Substitutions in a nanobody against a Saprospirales nucleotidyltransferase

The surface that the nanobody covered on its target, a nucleotidyltransferase from Saprospirales, combined two helical stretches with neighboring loops and strands. It was rich in charged side chains, with a few hydrophobic ones among them. All structures and binding outcomes here were predicted from models of the complex, not measured.

Target sequence: MIDKIKESLFQASEIIKEQASNIGDATKEKSQQLIDDWLKVFRRLEEYGFKITSFGLSVALSPSLEVEMEGDAKIFDLEHIKELLEENSSSSSLSSIFKAIKTTYEMHDKISSQTYDVVLLKVFVKITPEIKVVLGEPKLFL

Starting nanobody: QVQLQESGGGLVQAGGSLRLSCAASGNISSNRVMGWYRQAPGKEREFVAAINRKGDTIYADSVKGRFTISRDNAKNTVYLQMNSLKPEDTAVYYCASMTLTYWGQGTQVTVSS

The two are predicted to dock like this:
Amino acid sequence: MIDKIKESLFQASEIIKEQASNIGDATKEKSQQLIDDWLKVFRRLEEYGFKITSFGLSVALSPSLEVEMEGDAKIFDLEHIKELLEENSSSSSLSSIFKAIKTTYEMHDKISSQTYDVVLLKVFVKITPEIKVVLGEPKLFL
Amino acid sequence: QVQLQESGGGLVQAGGSLRLSCAASGNISSNRVMGWYRQAPGKEREFVAAINRKGDTIYADSVKGRFTISRDNAKNTVYLQMNSLKPEDTAVYYCASMTLTYWGQGTQVTVSS
């Protein structure tokens, strides 16, 4: 499971490293560090009981990784998410993820009593910043 | 201040059963998601099962249908009933809080063919 994902992330990291080699050494080092940091984050989330359900690589001038993970909402409820956030307050990436889940539950609870079986995480890792500007109505795709 | 103590491991033949216990001291088990992990020699530690304070459970695919996690909040104890044991279930089994903050010392389960 994680080994197959490590192989996929390794292939993605090789592509990203090739893209970074066409830029300066500082950008190359930053790209490698981002890959390594996110591999640790995904492994830690798996240890907490999340599962990786999909993996995508956008290979362009501004490459990005898209990883989807799934957690059981009965286990990853608001109280447990608050505990995970407290335990991971020193990790920028993990605390951001758990804050996002916490905020999502709190906003949802204000507007609905519906419960769900799944917490789905979509993580978009940007190696080079991407700026999108839309004038008009945004499309609903993505 | 929180301590977890596993018991119930041992040697058993394939197809047999064991029941592991995890006694918690302090006020941890009533408010926390608790779980079991295992680590076989030369392998990474892997998730086995978890249970929340309401009794909702999740299982790793490799043990679903064979293992049952349960809890007794009055005794501050979590259990893992392991049925239809296979040699590949041989590992040290650890009780943990699912924030991975508190761990027991582990209990050996050995399944002989």

Numbering runs sequentially along each chain, not by an antibody scheme. Each trial altered the nanobody and was compared with the parent sequence, meaning the best design up to that point.

Trial 1 changed Val33 to Leu and Thr101 to Pro, and ranked far lower. Val33, in CDR1, had rested against the target's Ile75 and His80, while Thr101, in CDR3, had hydrogen-bonded to the target's Glu87. The variant could not be placed reliably. Extra bulk or the loss of threonine's hydroxyl might have been responsible.

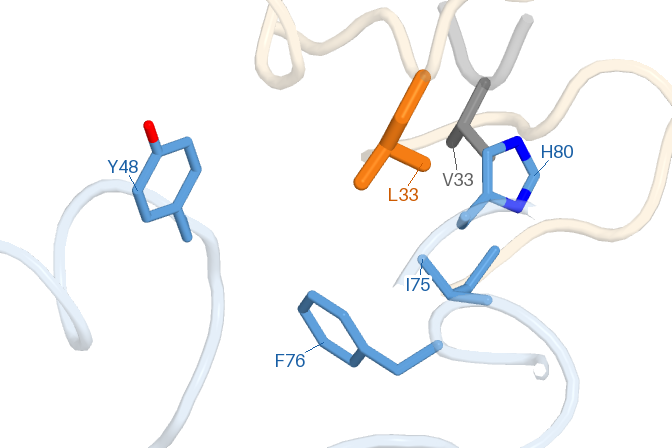
Val33 to Leu near the target's Ile75 and His80, with the old side chain gray, the new one orange and target residues blue. Dashes in these pictures mark polar contacts in a single prediction; only those that persist from model to model count as bonds in the text.

Trial 2, Arg53 to Lys in CDR2 with Met98 to Leu in CDR3, gave a much poorer predicted binder with no dependable pose. Arg53 had only grazed the target's Asp77 and Glu79, and Met98 the target's Tyr48, His80 and Leu84. Such light contacts did not explain the drop.

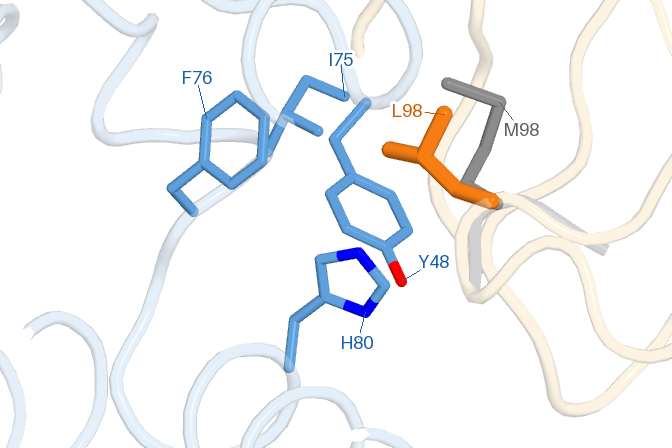
Met98 to Leu beside the target's Tyr48 and His80.

Trial 3 changed Ile51 to Val and Ile58 to Leu in CDR2. It ranked higher and became the parent sequence. Position 51 still brushed the target's Ile75, and position 58 still lay against the target's Asp72 and Ile75. In the framework, Glu44 gained packing on the target's Arg43, and Phe47 on the target's Gly49, suggesting that the nanobody had settled a little differently.

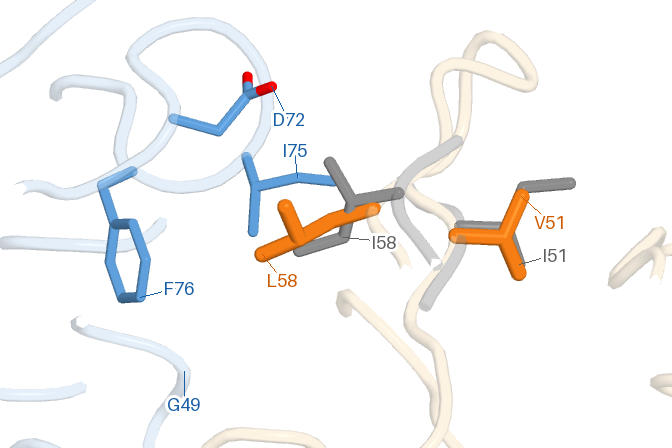
Ile58 to Leu and Ile51 to Val near the target's Asp72 and Ile75.

In trial 4, Val33 to Ile was predicted to diminish binding. Isoleucine met the target's Ile75 and His80 as valine had, but the new framework packing disappeared, along with the salt bridge from Glu44 to the target's Arg43. One added carbon may have shifted the nanobody.

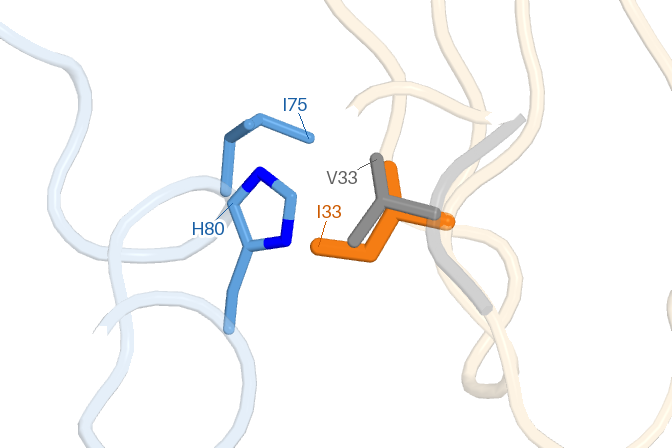
Val33 to Ile against the target's Ile75 and His80.

Trial 5, Asn52 to Arg in CDR2, was far inferior by the score. Asparagine had hydrogen-bonded to the backbone of the target's Lys74 and leaned on neighboring Ile75. With arginine, no convincing complex emerged, perhaps because so long a side chain could not bond at that short range.

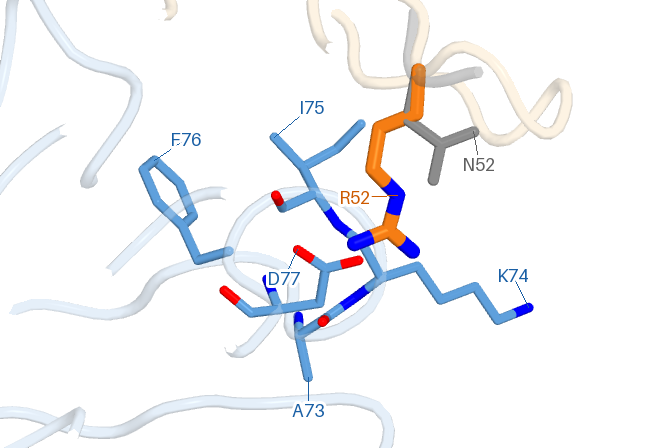
Asn52 to Arg, laid onto the parent's pose, by the target's Lys74 and Ile75.

Trial 6 combined Ser30 to Ile with Val51 to Ile and ranked lower. CDR1 position 30 made no lasting target contact either way, and position 51 lost its light touch on the target's Ile75. Arg53 gained a salt bridge to the target's Glu83, but the packing by Glu44 and Phe47 vanished again.

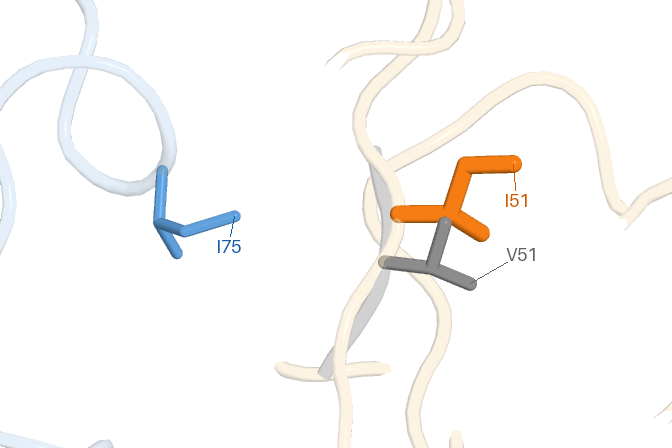
Val51 to Ile near the target's Ile75.

In trial 7, Arg32 to Val with Leu100 to Thr was predicted to diminish binding sharply, leaving the pose uncertain. Arg32, in CDR1, had just reached the target's Glu83, and Leu100, in CDR3, had packed against the target's Arg44, Glu47 and Tyr48. Losing the positive charge or shortening the packing side chain could each have hurt.

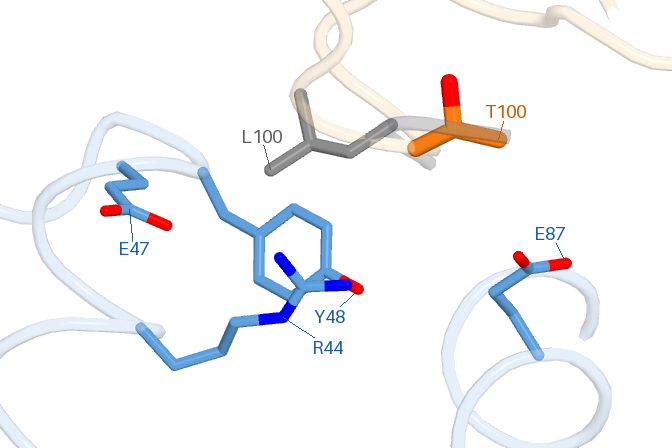
Leu100 to Thr by the target's Arg44, Glu47 and Tyr48.

Trial 8 changed Leu100 to Pro and Thr101 to Leu, ranked far lower, and gave no trustworthy pose. Proline restricts the backbone and has less reach toward the target's Tyr48, while a leucine side chain could not replace threonine's hydrogen bond to the target's Glu87. Their effects could not be separated.

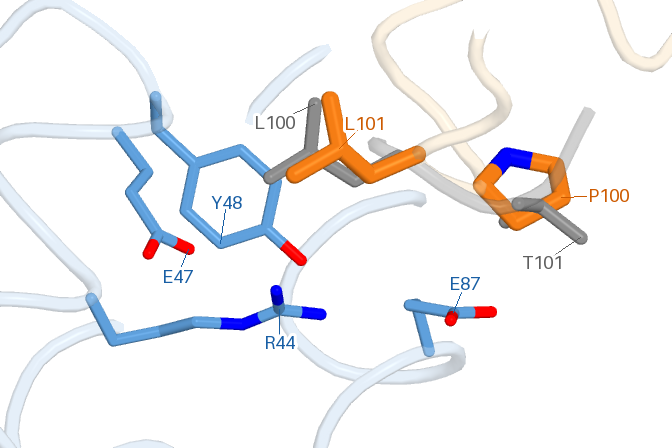
Leu100 to Pro and Thr101 to Leu near the target's Tyr48 and Glu87.

Trial 9, Met98 to Gly, produced a better predicted binder and was carried forward. Like methionine, glycine only skimmed the target's Tyr48, His80 and Leu84, and framework Tyr37 lost its packing and backbone hydrogen bond with the target's Glu47. The contacts did not explain the gain, although removing bulk may have let CDR3 sit more comfortably.

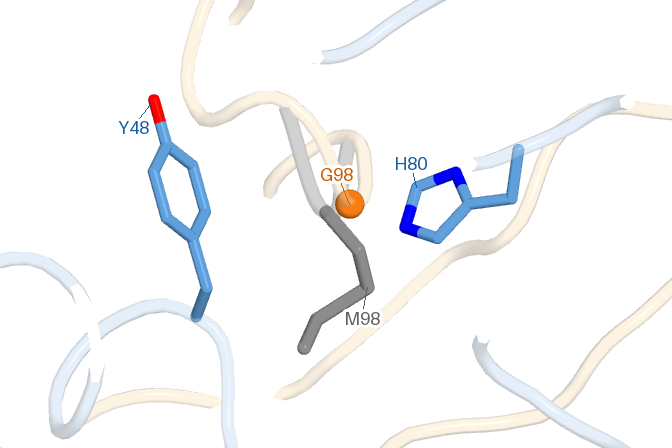
Met98 to Gly near the target's Tyr48 and His80.

Trial 10 paired Asn31 to Leu with Leu100 to His. It was superior by the score, so both entered the parent sequence. CDR1 position 31 gave up its hydrogen bond and packing with the target's Glu79, and Thr101 lost packing on the target's Glu87. Histidine kept leucine's contacts with the target's Glu47 and Tyr48, and added packing and a hydrogen bond with the target's Arg44. A polar ring plausibly suited this partly charged patch, though it was not tested alone.

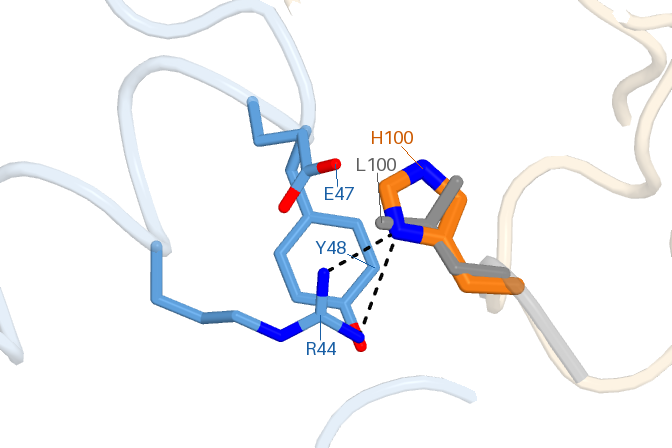
Leu100 to His among the target's Arg44, Glu47 and Tyr48.

In trial 11, Asn52 to Gly ranked far lower. The hydrogen bond to the backbone of the target's Lys74 was gone, and contact with the target's Ile75 became faint, although Arg32 gained packing on the target's His80. Together with the arginine result, this suggested a need for asparagine's particular length and polarity.

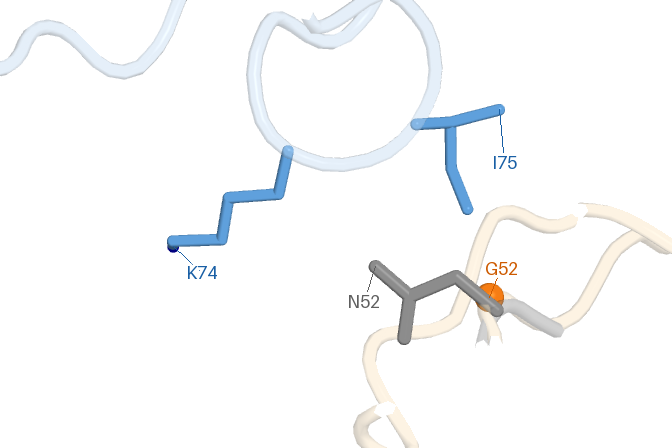
Asn52 to Gly beside the target's Lys74 and Ile75.

Trial 12, Thr99 to Trp in CDR3, was a much poorer predicted binder. Threonine had fitted against the target's Glu83 and Glu87, with its backbone hydrogen-bonded to the target's Tyr48. The variant found no credible pose, probably because the large indole ring lacked room.

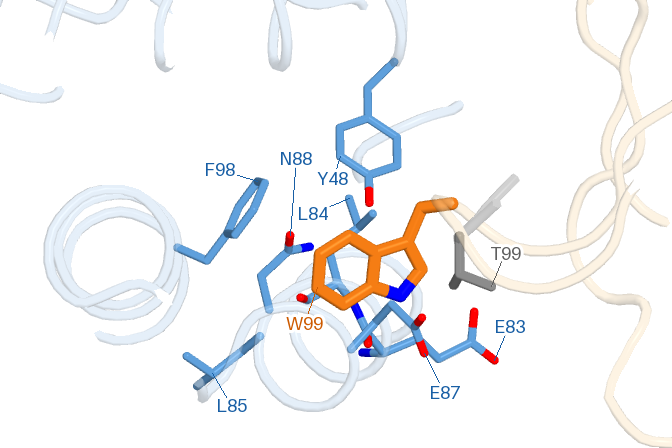
Thr99 to Trp, laid onto the parent's pose, near the target's Tyr48, Glu83, Leu84 and Glu87.

Trial 13 changed Leu58 to Phe and Thr99 to Ser, and was inferior by the score. Leucine had by then lain against the target's Gly49 and Asp72, whereas phenylalanine kept only the aspartate. Serine, lacking threonine's methyl group, retained the backbone hydrogen bond but lost the target's Glu87. Val33 and Asn52 also stopped packing on the target's Ile75, and Phe47 on the target's Glu47, suggesting a looser fit overall.

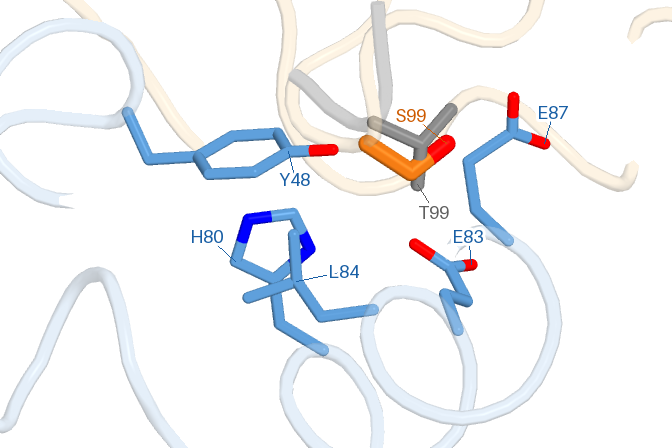
Thr99 to Ser near the target's Tyr48, Glu83 and Glu87.

In trial 14, Gly98 to Tyr was predicted to diminish binding greatly, and the model could not settle on a pose. An aromatic ring was probably too large for the space by the target's Tyr48, His80 and Leu84, which glycine had hardly touched.

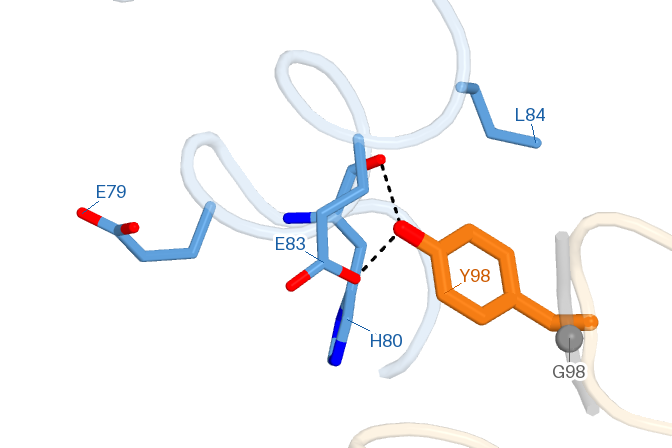
Gly98 to Tyr near the target's His80 and Leu84.

Trial 15, Gly98 to Asn, ranked about level with the parent sequence, which kept glycine. Asparagine hydrogen-bonded to the target's His80 and Tyr48 backbone and packed on the histidine, while Phe47 gained contact with the tyrosine. A small polar side chain apparently fitted, but its bonds may only have repaid the cost of shedding water.

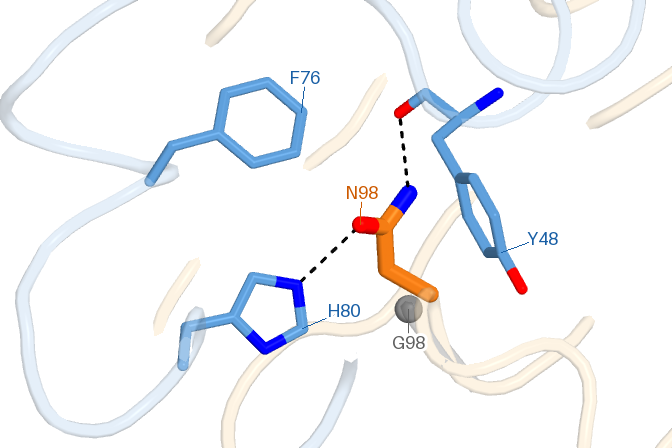
Gly98 to Asn by the target's Tyr48 and His80.

Trial 16 combined Arg32 to Tyr with Leu58 to Ile and ranked far lower. Arg32 had by then packed on the target's Glu79 and Glu83, forming a salt bridge with the latter, and neutral tyrosine retained only Glu79. Position 58 traded the target's Gly49 for Ile75. Tyr37 regained its hydrogen bond and Lys54 paired with the target's Asp77, but Glu44 approached the target's like-charged Asp3. The lost salt bridge was a plausible, unisolated cause.

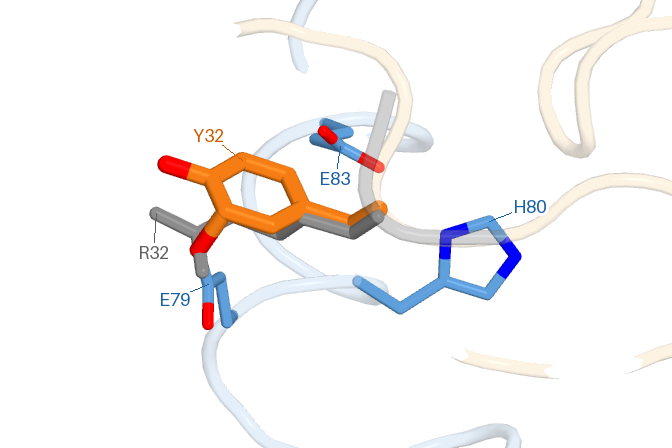
Arg32 to Tyr near the target's Glu79 and Glu83.

Trial 17, Leu58 to Ile with His100 to Leu, gave a poorer predicted binder. Isoleucine kept leucine's contacts and added the target's Ile75, but position 100 lost its hydrogen bond and packing with the target's Arg44. Glu44 gained a salt bridge to the target's Lys6, while framework Lys64 neared the target's like-charged Lys51. The result was consistent with histidine being useful, without proving it.

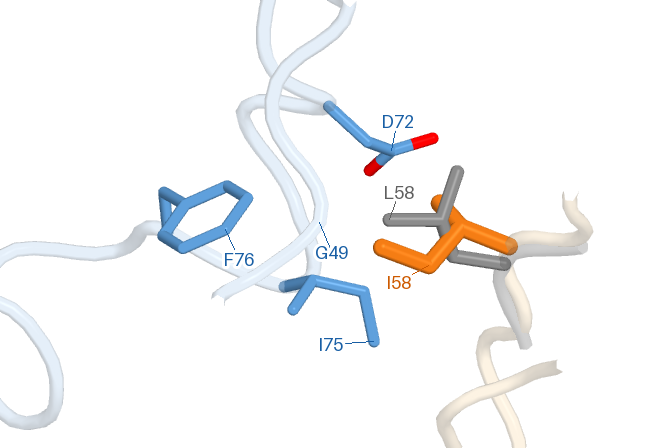
Leu58 to Ile near the target's Gly49, Asp72 and Ile75.

The best design was that of trial 10, carrying Asn31 to Leu, Ile51 to Val, Ile58 to Leu, Met98 to Gly and Leu100 to His. It ranked far higher than the starting nanobody, and its interface was modeled with confidence.

Final nanobody: QVQLQESGGGLVQAGGSLRLSCAASGNISSLRVMGWYRQAPGKEREFVAAVNRKGDTLYADSVKGRFTISRDNAKNTVYLQMNSLKPEDTAVYYCASGTHTYWGQGTQVTVSS

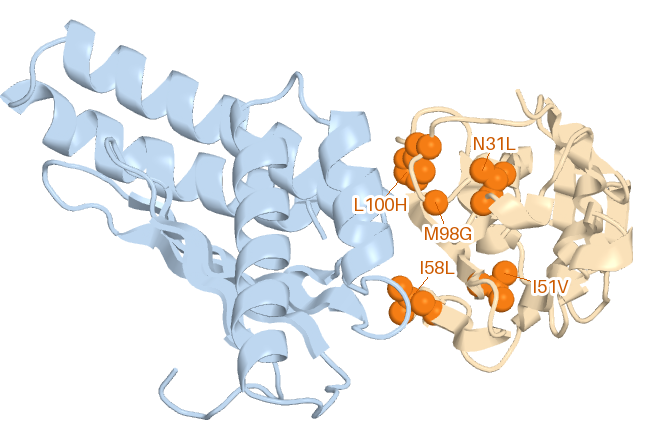
The final complex, with the target pale blue, the nanobody pale orange and side chains that differ from the start as orange spheres.

Against this target, the predictions favored a compact CDR3: glycine or asparagine at 98, threonine at 99 between the target's glutamates, histidine at 100 facing the target's Arg44, and threonine at 101 bonded to the target's Glu87. The target's Lys74 and Ile75 loop was best met by asparagine at 52 and valine at 33. The best design also placed Leu58 against the target's Gly49 and Asp72, and salt bridges from Arg32, Glu44, Arg45 and Asp61 to the target's Glu83, Arg43, Glu47 and Lys51, respectively. Support for Arg32, Val51, Leu58, His100 and Thr101 came only from paired substitutions. The clearest things to avoid were large aromatic rings at 98 or 99, replacing Asn52 and enlarging Val33, while proline at 100 or 101 appeared only in designs that ranked far lower.